Nanobody design against a PIN domain-containing protein

The target was a PIN domain-containing protein from Candidatus Woykebacteria.

Target sequence: MKLVLDASIILKLVRTENEEDQQIALDILKAFQDNKIDILLPNFWVFEIGNALVTRNVENFVTLYDFLLTVEFPTYTFKSGELISIGELAKEYKVSFYDASYHYLARLTSSTLVTADEKYFEKVKDIGNIRLLKDLELPD

Starting nanobody, numbered sequentially along the chain: QVQLVESGGGLVQVGGSLRLSCVVSGSDSSVLIMGWYRQAPGKRREMVADIRFGGKINYAGSVKGRFTISRDNAKKTSYLQMNNVKPEDTGVYYCRLFLYSDYWGQGTQVTVSS

Here is the predicted structure of the unmutated complex.
Amino acid sequence: MKLVLDASIILKLVRTENEEDQQIALDILKAFQDNKIDILLPNFWVFEIGNALVTRNVENFVTLYDFLLTVEFPTYTFKSGELISIGELAKEYKVSFYDASYHYLARLTSSTLVTADEKYFEKVKDIGNIRLLKDLELPD
Amino acid sequence: QVQLVESGGGLVQVGGSLRLSCVVSGSDSSVLIMGWYRQAPGKRREMVADIRFGGKINYAGSVKGRFTISRDNAKKTSYLQMNNVKPEDTGVYYCRLFLYSDYWGQGTQVTVSS
């Protein structure tokens, strides 16, 4: 099983506020640690998460960000043509470039994008390669 | 609620050994960063050793080769074996655990005497 996690999932691994489904996100991390699943993220995930933690004005930013960086998720660096294709996807579905980047990576690698953003999911479910966190089933 | 309790601190002679223990209670999760920090009077709290995600172990340069961190997941306990201690190892030793956020123990005093 190959997964791409968007920011909504990664942020559930740390306590920022009233985060729903944190246990499911932790189970994903355990499955990754135990080599039961593969995870791949866009290389810019660190900037998106850093910005999200700053914007939420979380206490203990250093502690939370350090933990997420310690996981050392594998990353992908898009080529110029892929960045253009991401932009075309984002324009077609009227979603952000960042959201489209995660989804494009999932399609490119025959992976599943996991998201907690139900509004995004409803917009893009016809693309495929996407699952809501609450509907995700992990291997034993 | 997560609680950390350190033990094993005390007085030790230069060149001697001491073993610190940290028992974790109130957590059912197996995904943890566990570590030991210390603070000498008038100094900032500094990392001594930790076990990070995936089991990777790191040591401060000042203790490498002399101290060993380990854990027993069944007992939910972290250990710091301190060998060949030096006067500069004197301080309060804190257990650290990360699970969604940081948790700290109350600290245990280690005093190295000549």
């Amino acid at each position: 099983m190959k997964l791409v996690l968007d920011a909504s999932i990664i942020l559930k691994l740390v306590r920022t506020e009233n985060e729903e489904d944190q246990q499911i996100a932790l189970d994903i991390l355990k499955a990754f640690q135990d080599n039961k699943i593969d995870i791949l993220l866009p290389n810019f995930w660190v900037f998106e998460i850093g910005n999200a933690l700053v914007t939420r004005n979380v206490e203990n930013f250093v502690t939370l960000y350090d933990f997420l960086l310690t996981v050392e998720f594998p990353t992908y660096t898009f080529k110029s043509g892929e960045l253009i294709s991401i932009g075309e996807l984002a324009k077609e579905y009227k979603v952000s470039f960042y959201d489209a980047s995660y989804h494009y990576l999932a399609r490119l690698t025959s992976s599943t994008l996991v998201t907690a953003d139900e509004k995004y999911f409803e917009k893009v479910k016809d693309i495929g390669n996407i699952r809501l966190l609450k509907d995700l089933e992990l291997p034993d | 609620q997560v609680q950390l309790v350190e033990s094993g601190g005390g007085l030790v002679q230069v060149g001697g050994s001491l073993r610190l223990s940290c028992v974790v209670s109130g957590s059912d999760s197996s995904v943890l960063i566990m570590g030991w920090y210390r603070q000498a009077p008038g100094k900032r709290r500094e990392m001594v050793a930790d076990i990070r995600f995936g089991g990777k172990i790191n040591y401060a340069g000042s203790v490498k080769g002399r101290f060993t961190i380990s854990r027993d997941n069944a007992k939910k306990t972290s250990y710091l074996q301190m060998n060949n201690v030096k006067p500069e190892d004197t301080g309060v030793y804190y257990c650290r655990l990360f699970l969604y956020s940081d948790y700290w123990g109350q600290g245990t005093q280690v005093t190295v005497s000549s």

All structures and outcomes below were computed rather than measured, and real binding may differ.

Step 1. The swap Y103S was made in CDR3 of the starting design, the first template. Binder Y103 had formed a hydrogen bond with target R15. The predicted effect on binding was detrimental, and the template stayed unchanged. The variant could not be placed reliably on the target. Serine retains a hydroxyl but has far less reach than tyrosine, so it may have fallen short of the arginine.

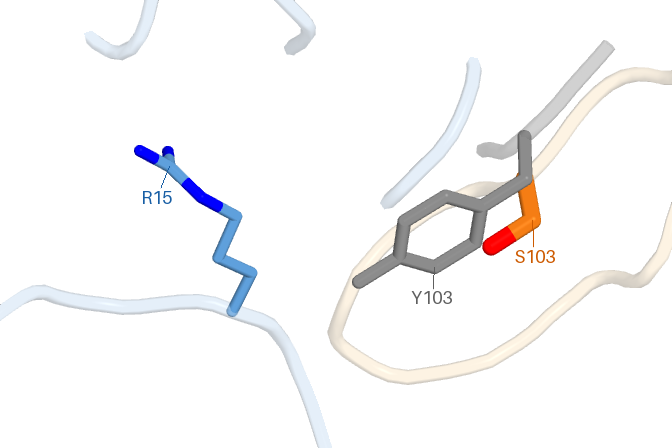
Y103S beside target R15, with the old side chain in gray, the new one in orange and target residues in blue. Dashes in these pictures mark polar contacts in a single prediction; the text follows the consensus of the predictions, so the two can differ.

Step 2. N58R replaced a CDR2 asparagine that had no consistent contact with the target. The computed verdict was beneficial, and the variant became the template. Binder R58 made no consistent contact either, so the contacts did not explain the gain.

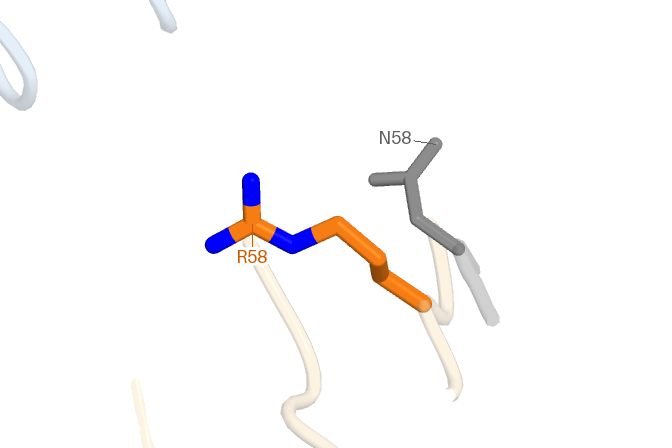
N58R, with no target residue near enough to be drawn.

Step 3. G54Y in CDR2 was combined with F98L in CDR3. Binder G54 had only grazed target Q33, while binder F98 had rested against target V14, T63, L64 and F67. The pair was predicted to disfavor complex formation strongly, and the template was kept. No dependable pose emerged. Leucine may have underfilled the largely nonpolar patch, or the bulky tyrosine may not have fitted; this step could not separate the two.

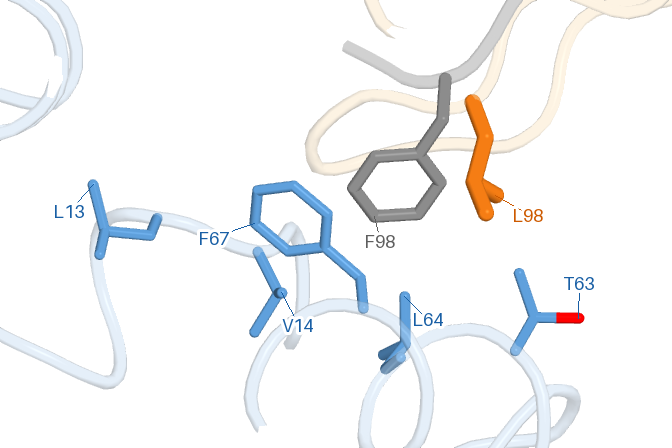
F98L laid onto the template's pose, near target L13, V14, T63, L64 and F67.

Step 4. R52F and G54Y were made together in CDR2. Binder R52 had lain against target T70 and hydrogen-bonded to it, and binder G54 had brushed target Q33. Incorporating both was expected to boost affinity, and both were carried forward. Binder F52 now lay against target F67 and T70. Binder Y54 covered target L29, Q33, F67, T70 and V71 and formed a hydrogen bond with the backbone of target F67.

The pose also shifted. Binder S30 gained a hydrogen bond to target Q23, binder K56 met target T70, and binder F53 traded target L29 and F32 for L26, while binder L32 left target L29. The added rings probably buried more nonpolar helix surface, though neither swap could be credited alone. Tyrosine at binder position 54 was evidently acceptable in this setting.

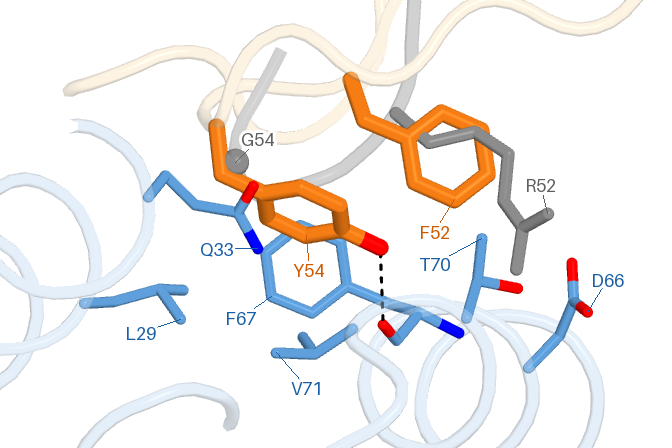
G54Y and R52F, with the old binder laid onto the new pose, near target L29, Q33, D66, F67, T70 and V71.

Step 5. Y54D was paired with S101L in CDR3. Binder Y54 had spanned target L29, Q33, F67, T70 and V71, with its hydrogen bond to the F67 backbone, and binder S101 had only skimmed target N60. The modelled effect on binding was severely detrimental, and neither swap was retained. The binder's placement became uncertain. Putting a short, charged side chain against a mostly nonpolar surface was a plausible cause, although the leucine may have contributed.

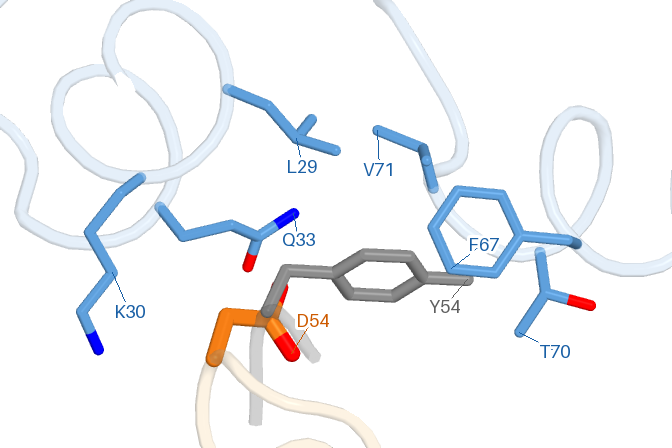
Y54D laid onto the template's pose, near target L29, K30, Q33, F67, T70 and V71.

Step 6. F52R and Y100R introduced arginine into both CDR2 and CDR3. Binder F52 had contacted target F67 and T70. Binder Y100 had lain against target V14 and Q22, with a hydrogen bond to Q22 and another from its backbone to target N60. The computed verdict was strongly detrimental, so the template stood. The variant had no well-defined pose. Losing the ring beside target F67 may have been costly, as may placing a positive charge near target V14 and R15.

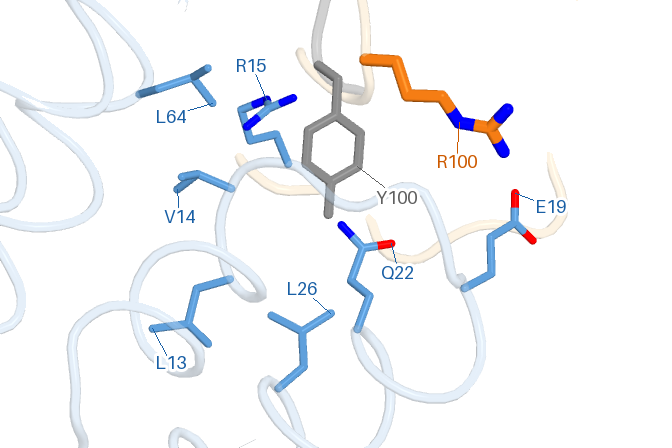
Y100R laid onto the template's pose, with target residues including V14, R15, E19 and Q22.

Step 7. R96N shortened a CDR3 residue that had made only marginal contact with target T63. The swap was predicted to disfavor complex formation and was dropped. Binder N96 had no lasting contact with the target. So faint a lost contact hardly explained the result; an effect on the shape of the loop was possible.

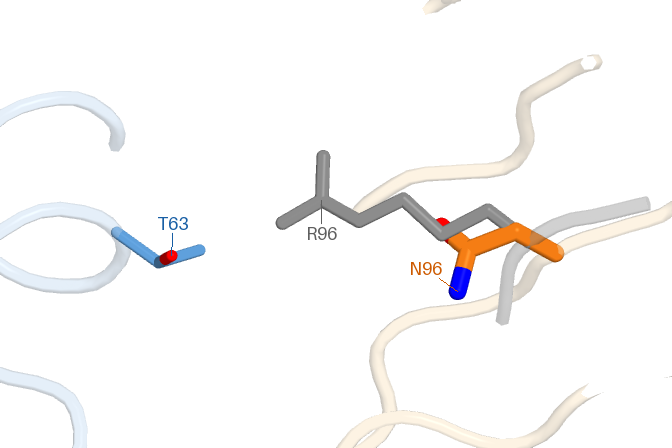
R96N beside target T63.

Step 8. S30P in CDR1 accompanied Y100Q in CDR3. Binder S30 had hydrogen-bonded to target Q23, while binder Y100 had touched target V14 and Q22 and hydrogen-bonded to target Q22 and N60. Incorporating the pair was expected to raise affinity, giving a new template. Binder P30 settled against target Q22 and L26. Binder Q100 touched and hydrogen-bonded to target T16, and kept the backbone hydrogen bond to target N60. Proline may have stiffened CDR1 while adding nonpolar contact, and the glutamine amide plausibly suited the polar target loop. Their separate shares were unknown.

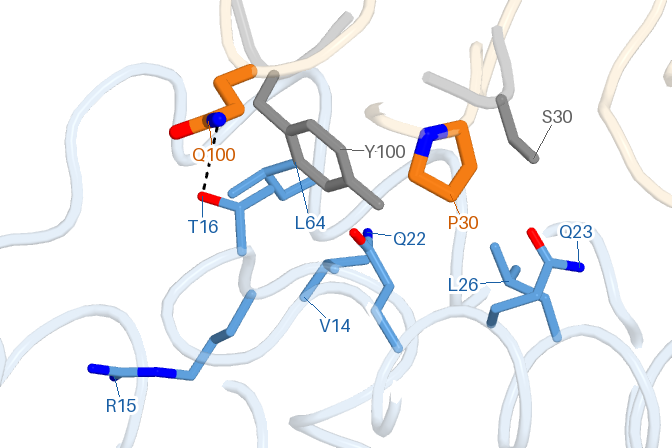
Y100Q and S30P, with target residues including V14, R15, T16, Q22, Q23 and L26.

Step 9. L32W and Y54W placed tryptophan in CDR1 and CDR2. Binder L32 had nestled among target V14, L26 and F67, and binder Y54 still covered target L29, Q33, F67, T70 and V71. The predicted effect on binding was very unfavorable, and the template was unchanged. No trustworthy arrangement of the complex was found. Tryptophan suits nonpolar surfaces only where there is room, and one or both sites may have been too tight.

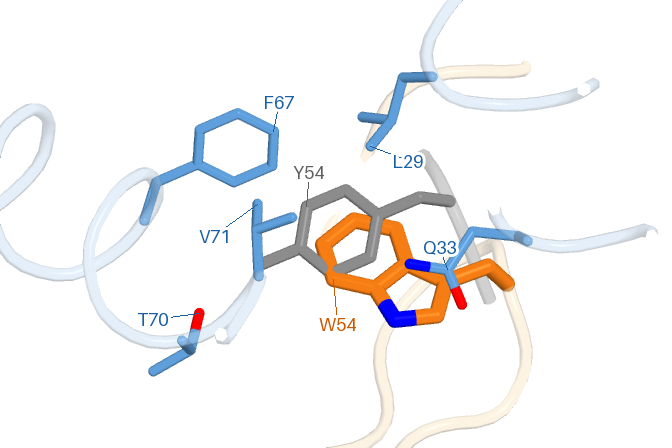
Y54W near target L29, Q33, F67, T70 and V71.

Step 10. F98L was made on its own. In this template, binder F98 had pressed against target N60, T63 and L64. The computed verdict was heavily detrimental, and the swap was not kept. Binder L98 reached target T63 and L64 but not N60. Binder R96 gained a hydrogen bond to target T63, while binder F53 lost target F67 and binder Q100 no longer rested on target T16. With these neighbors, the smaller side chain seemed to unsettle the fit beyond its own position.

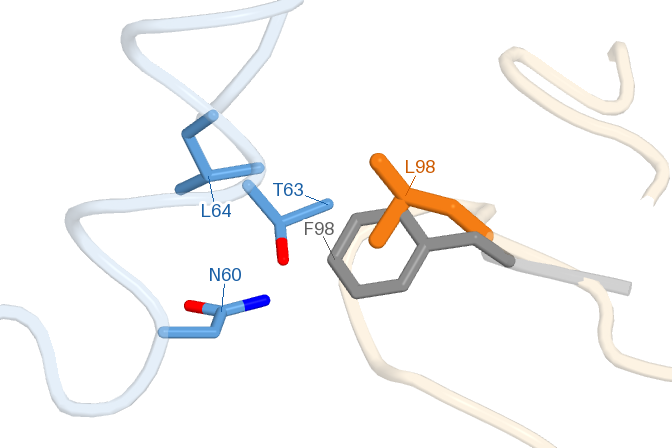
F98L near target N60, T63 and L64.

Step 11. R96H was combined with F98L. Binder R96 had just brushed target T63, and binder F98 had contacted target N60, T63 and L64. The pair was predicted to favor complex formation, and both swaps entered the template. Binder H96 only grazed target T63, and binder L98 again lay against target T63 and L64. Elsewhere, binder I33 gained target F67, binder F53 gained target L29, and binder Q100 gained target V14. Binder Y54 lost its contacts with target F67 and T70, including the hydrogen bond.

This variant differed from that of step 10 only at binder position 96, so histidine there turned a large predicted loss into a gain. Its own contacts did not show why, though the compact ring may have let CDR3 settle differently around the leucine. R96H was never tested with binder F98 in place.

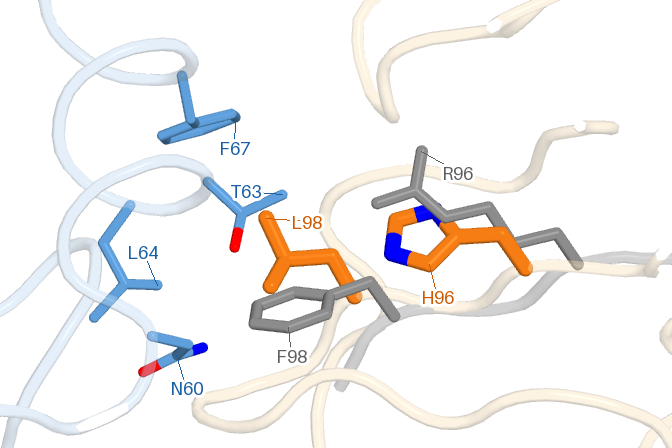
F98L and R96H near target N60, T63, L64 and F67.

Step 12. F52L was paired with Q100M. Binder F52 had touched target F67 and T70. Binder Q100 had touched target V14 and R15, with hydrogen bonds to the backbone of target T16 and from its own backbone to target N60. Incorporating these swaps was expected to reduce affinity, and the template was retained.

Binder L52 kept only target T70. Binder M100 lay against target V14, R15 and T16 and preserved the bond to N60, but not that to T16. Binder Y54 gained hydrogen bonds to target T70 and contact with target V71, whereas binder K56 and R58 lost contacts with target T70 and binder F53 left target L29. The missing aromatic ring, the missing amide or both may have been responsible.

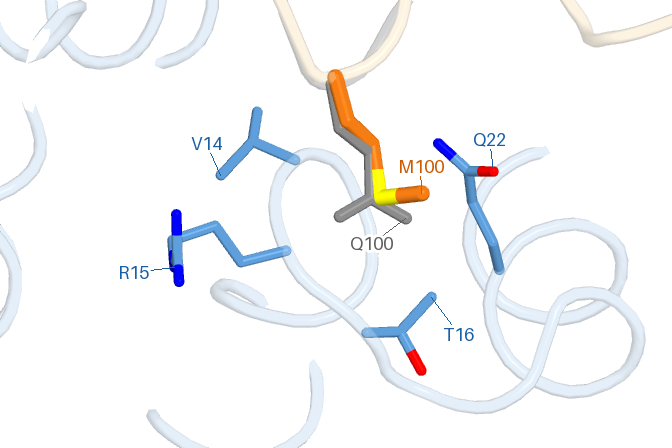
Q100M near target V14, R15, T16 and Q22.

Step 13. V31I enlarged a CDR1 residue that had no persistent contact with the target. The modelled effect on binding was about neutral, and the template kept its valine. Binder I31 also stayed clear of the target, which probably left the extra carbon with little to do.

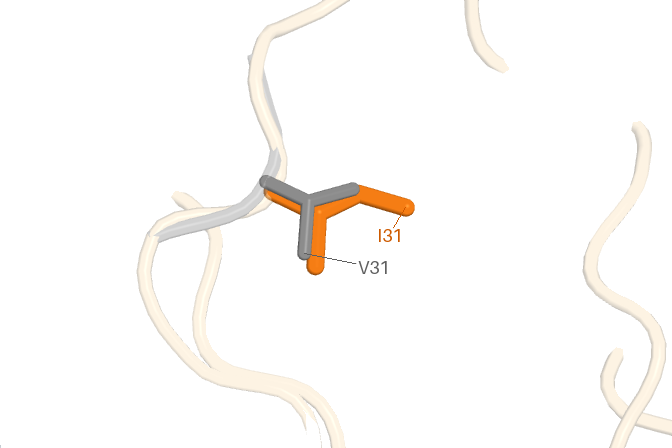
V31I, with no target residue close enough to be shown.

Step 14. L32I was combined with the reversion R58N. Binder L32 had sat among target V14, L26 and F67. Binder R58 had by now formed a salt bridge with target D66, and it touched and hydrogen-bonded to target T70. The computed verdict was strongly detrimental, and both swaps were discarded. The complex could not be modelled with confidence. Asparagine is neutral and cannot form a salt bridge, and isoleucine branches nearer the backbone than leucine, so lost charge pairing, a poorer fit or both could have mattered.

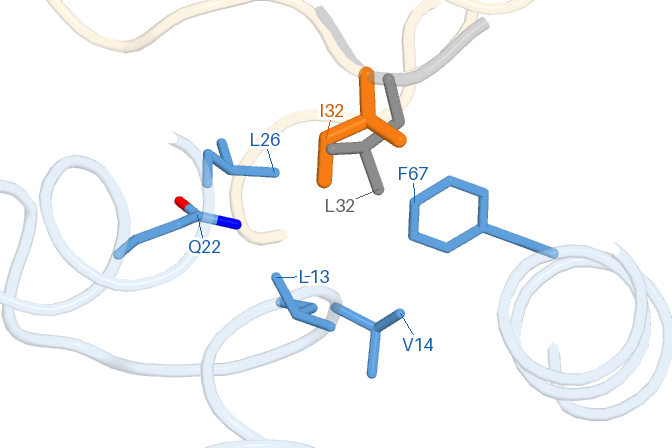
L32I near target L13, V14, Q22, L26 and F67.

Step 15. L99T changed a CDR3 residue that had made only glancing contact with target L64. The swap was predicted to favor complex formation and was carried forward. Binder T99 likewise only grazed target L64, but neighboring binder Q100 now lay against target Q22 and hydrogen-bonded to it. The benefit may therefore have been indirect, through a small adjustment of the loop.

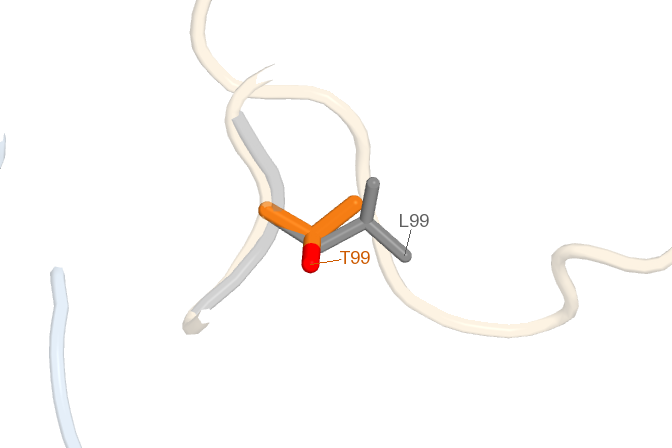
L99T, with no target residue within drawing range.

The best design carried S30P, R52F, G54Y, N58R, R96H, F98L, L99T and Y100Q. It was predicted to bind far better than the starting nanobody, and its interface was modelled with confidence.

Final sequence: QVQLVESGGGLVQVGGSLRLSCVVSGSDSPVLIMGWYRQAPGKRREMVADIFFYGKIRYAGSVKGRFTISRDNAKKTSYLQMNNVKPEDTGVYYCHLLTQSDYWGQGTQVTVSS

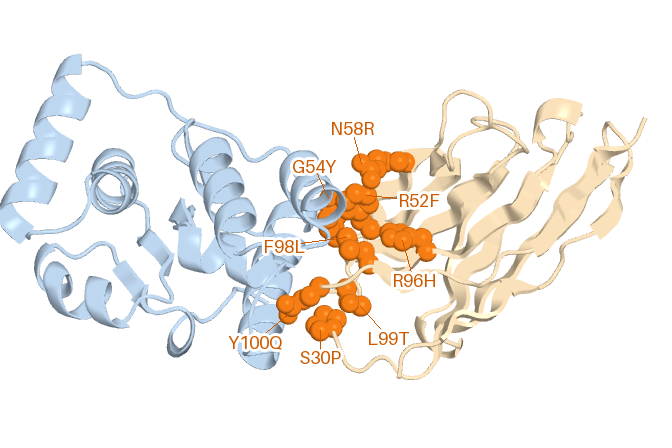
The whole final complex, with the target in pale blue, the binder in pale orange and the side chains that differ from the start as orange spheres.

Overall, the predictions favored nonpolar coverage of the target's helices around V14, L26, L29 and F67. Binder P30, L32 and I33 supplied compact hydrophobic side chains there. Binder F52, F53 and Y54 supplied aromatic rings, extending the contact to target Q33 and T70. Binder L98 covered target T63 and L64, but was favored only alongside binder H96.

Around this core, the predictions favored polar partners. Binder R58 provided a long, positive side chain for target D66 and T70, and binder Q100 a neutral amide for target T16 and Q22, supported by the neighboring threonine at binder position 99. Binder D102 hydrogen-bonded to target N60 and T63, and binder S29 to target E19.

The single swaps to avoid, in the templates tested, were Y103S, R96N and F98L with binder R96 still present. Evidence from paired swaps was less direct, but it argued against charge at binder positions 52, 54 and 100, tryptophan at 32 and 54, reshaping binder L32, and giving up the ring of binder F52, the amide of Q100 or the charge of R58.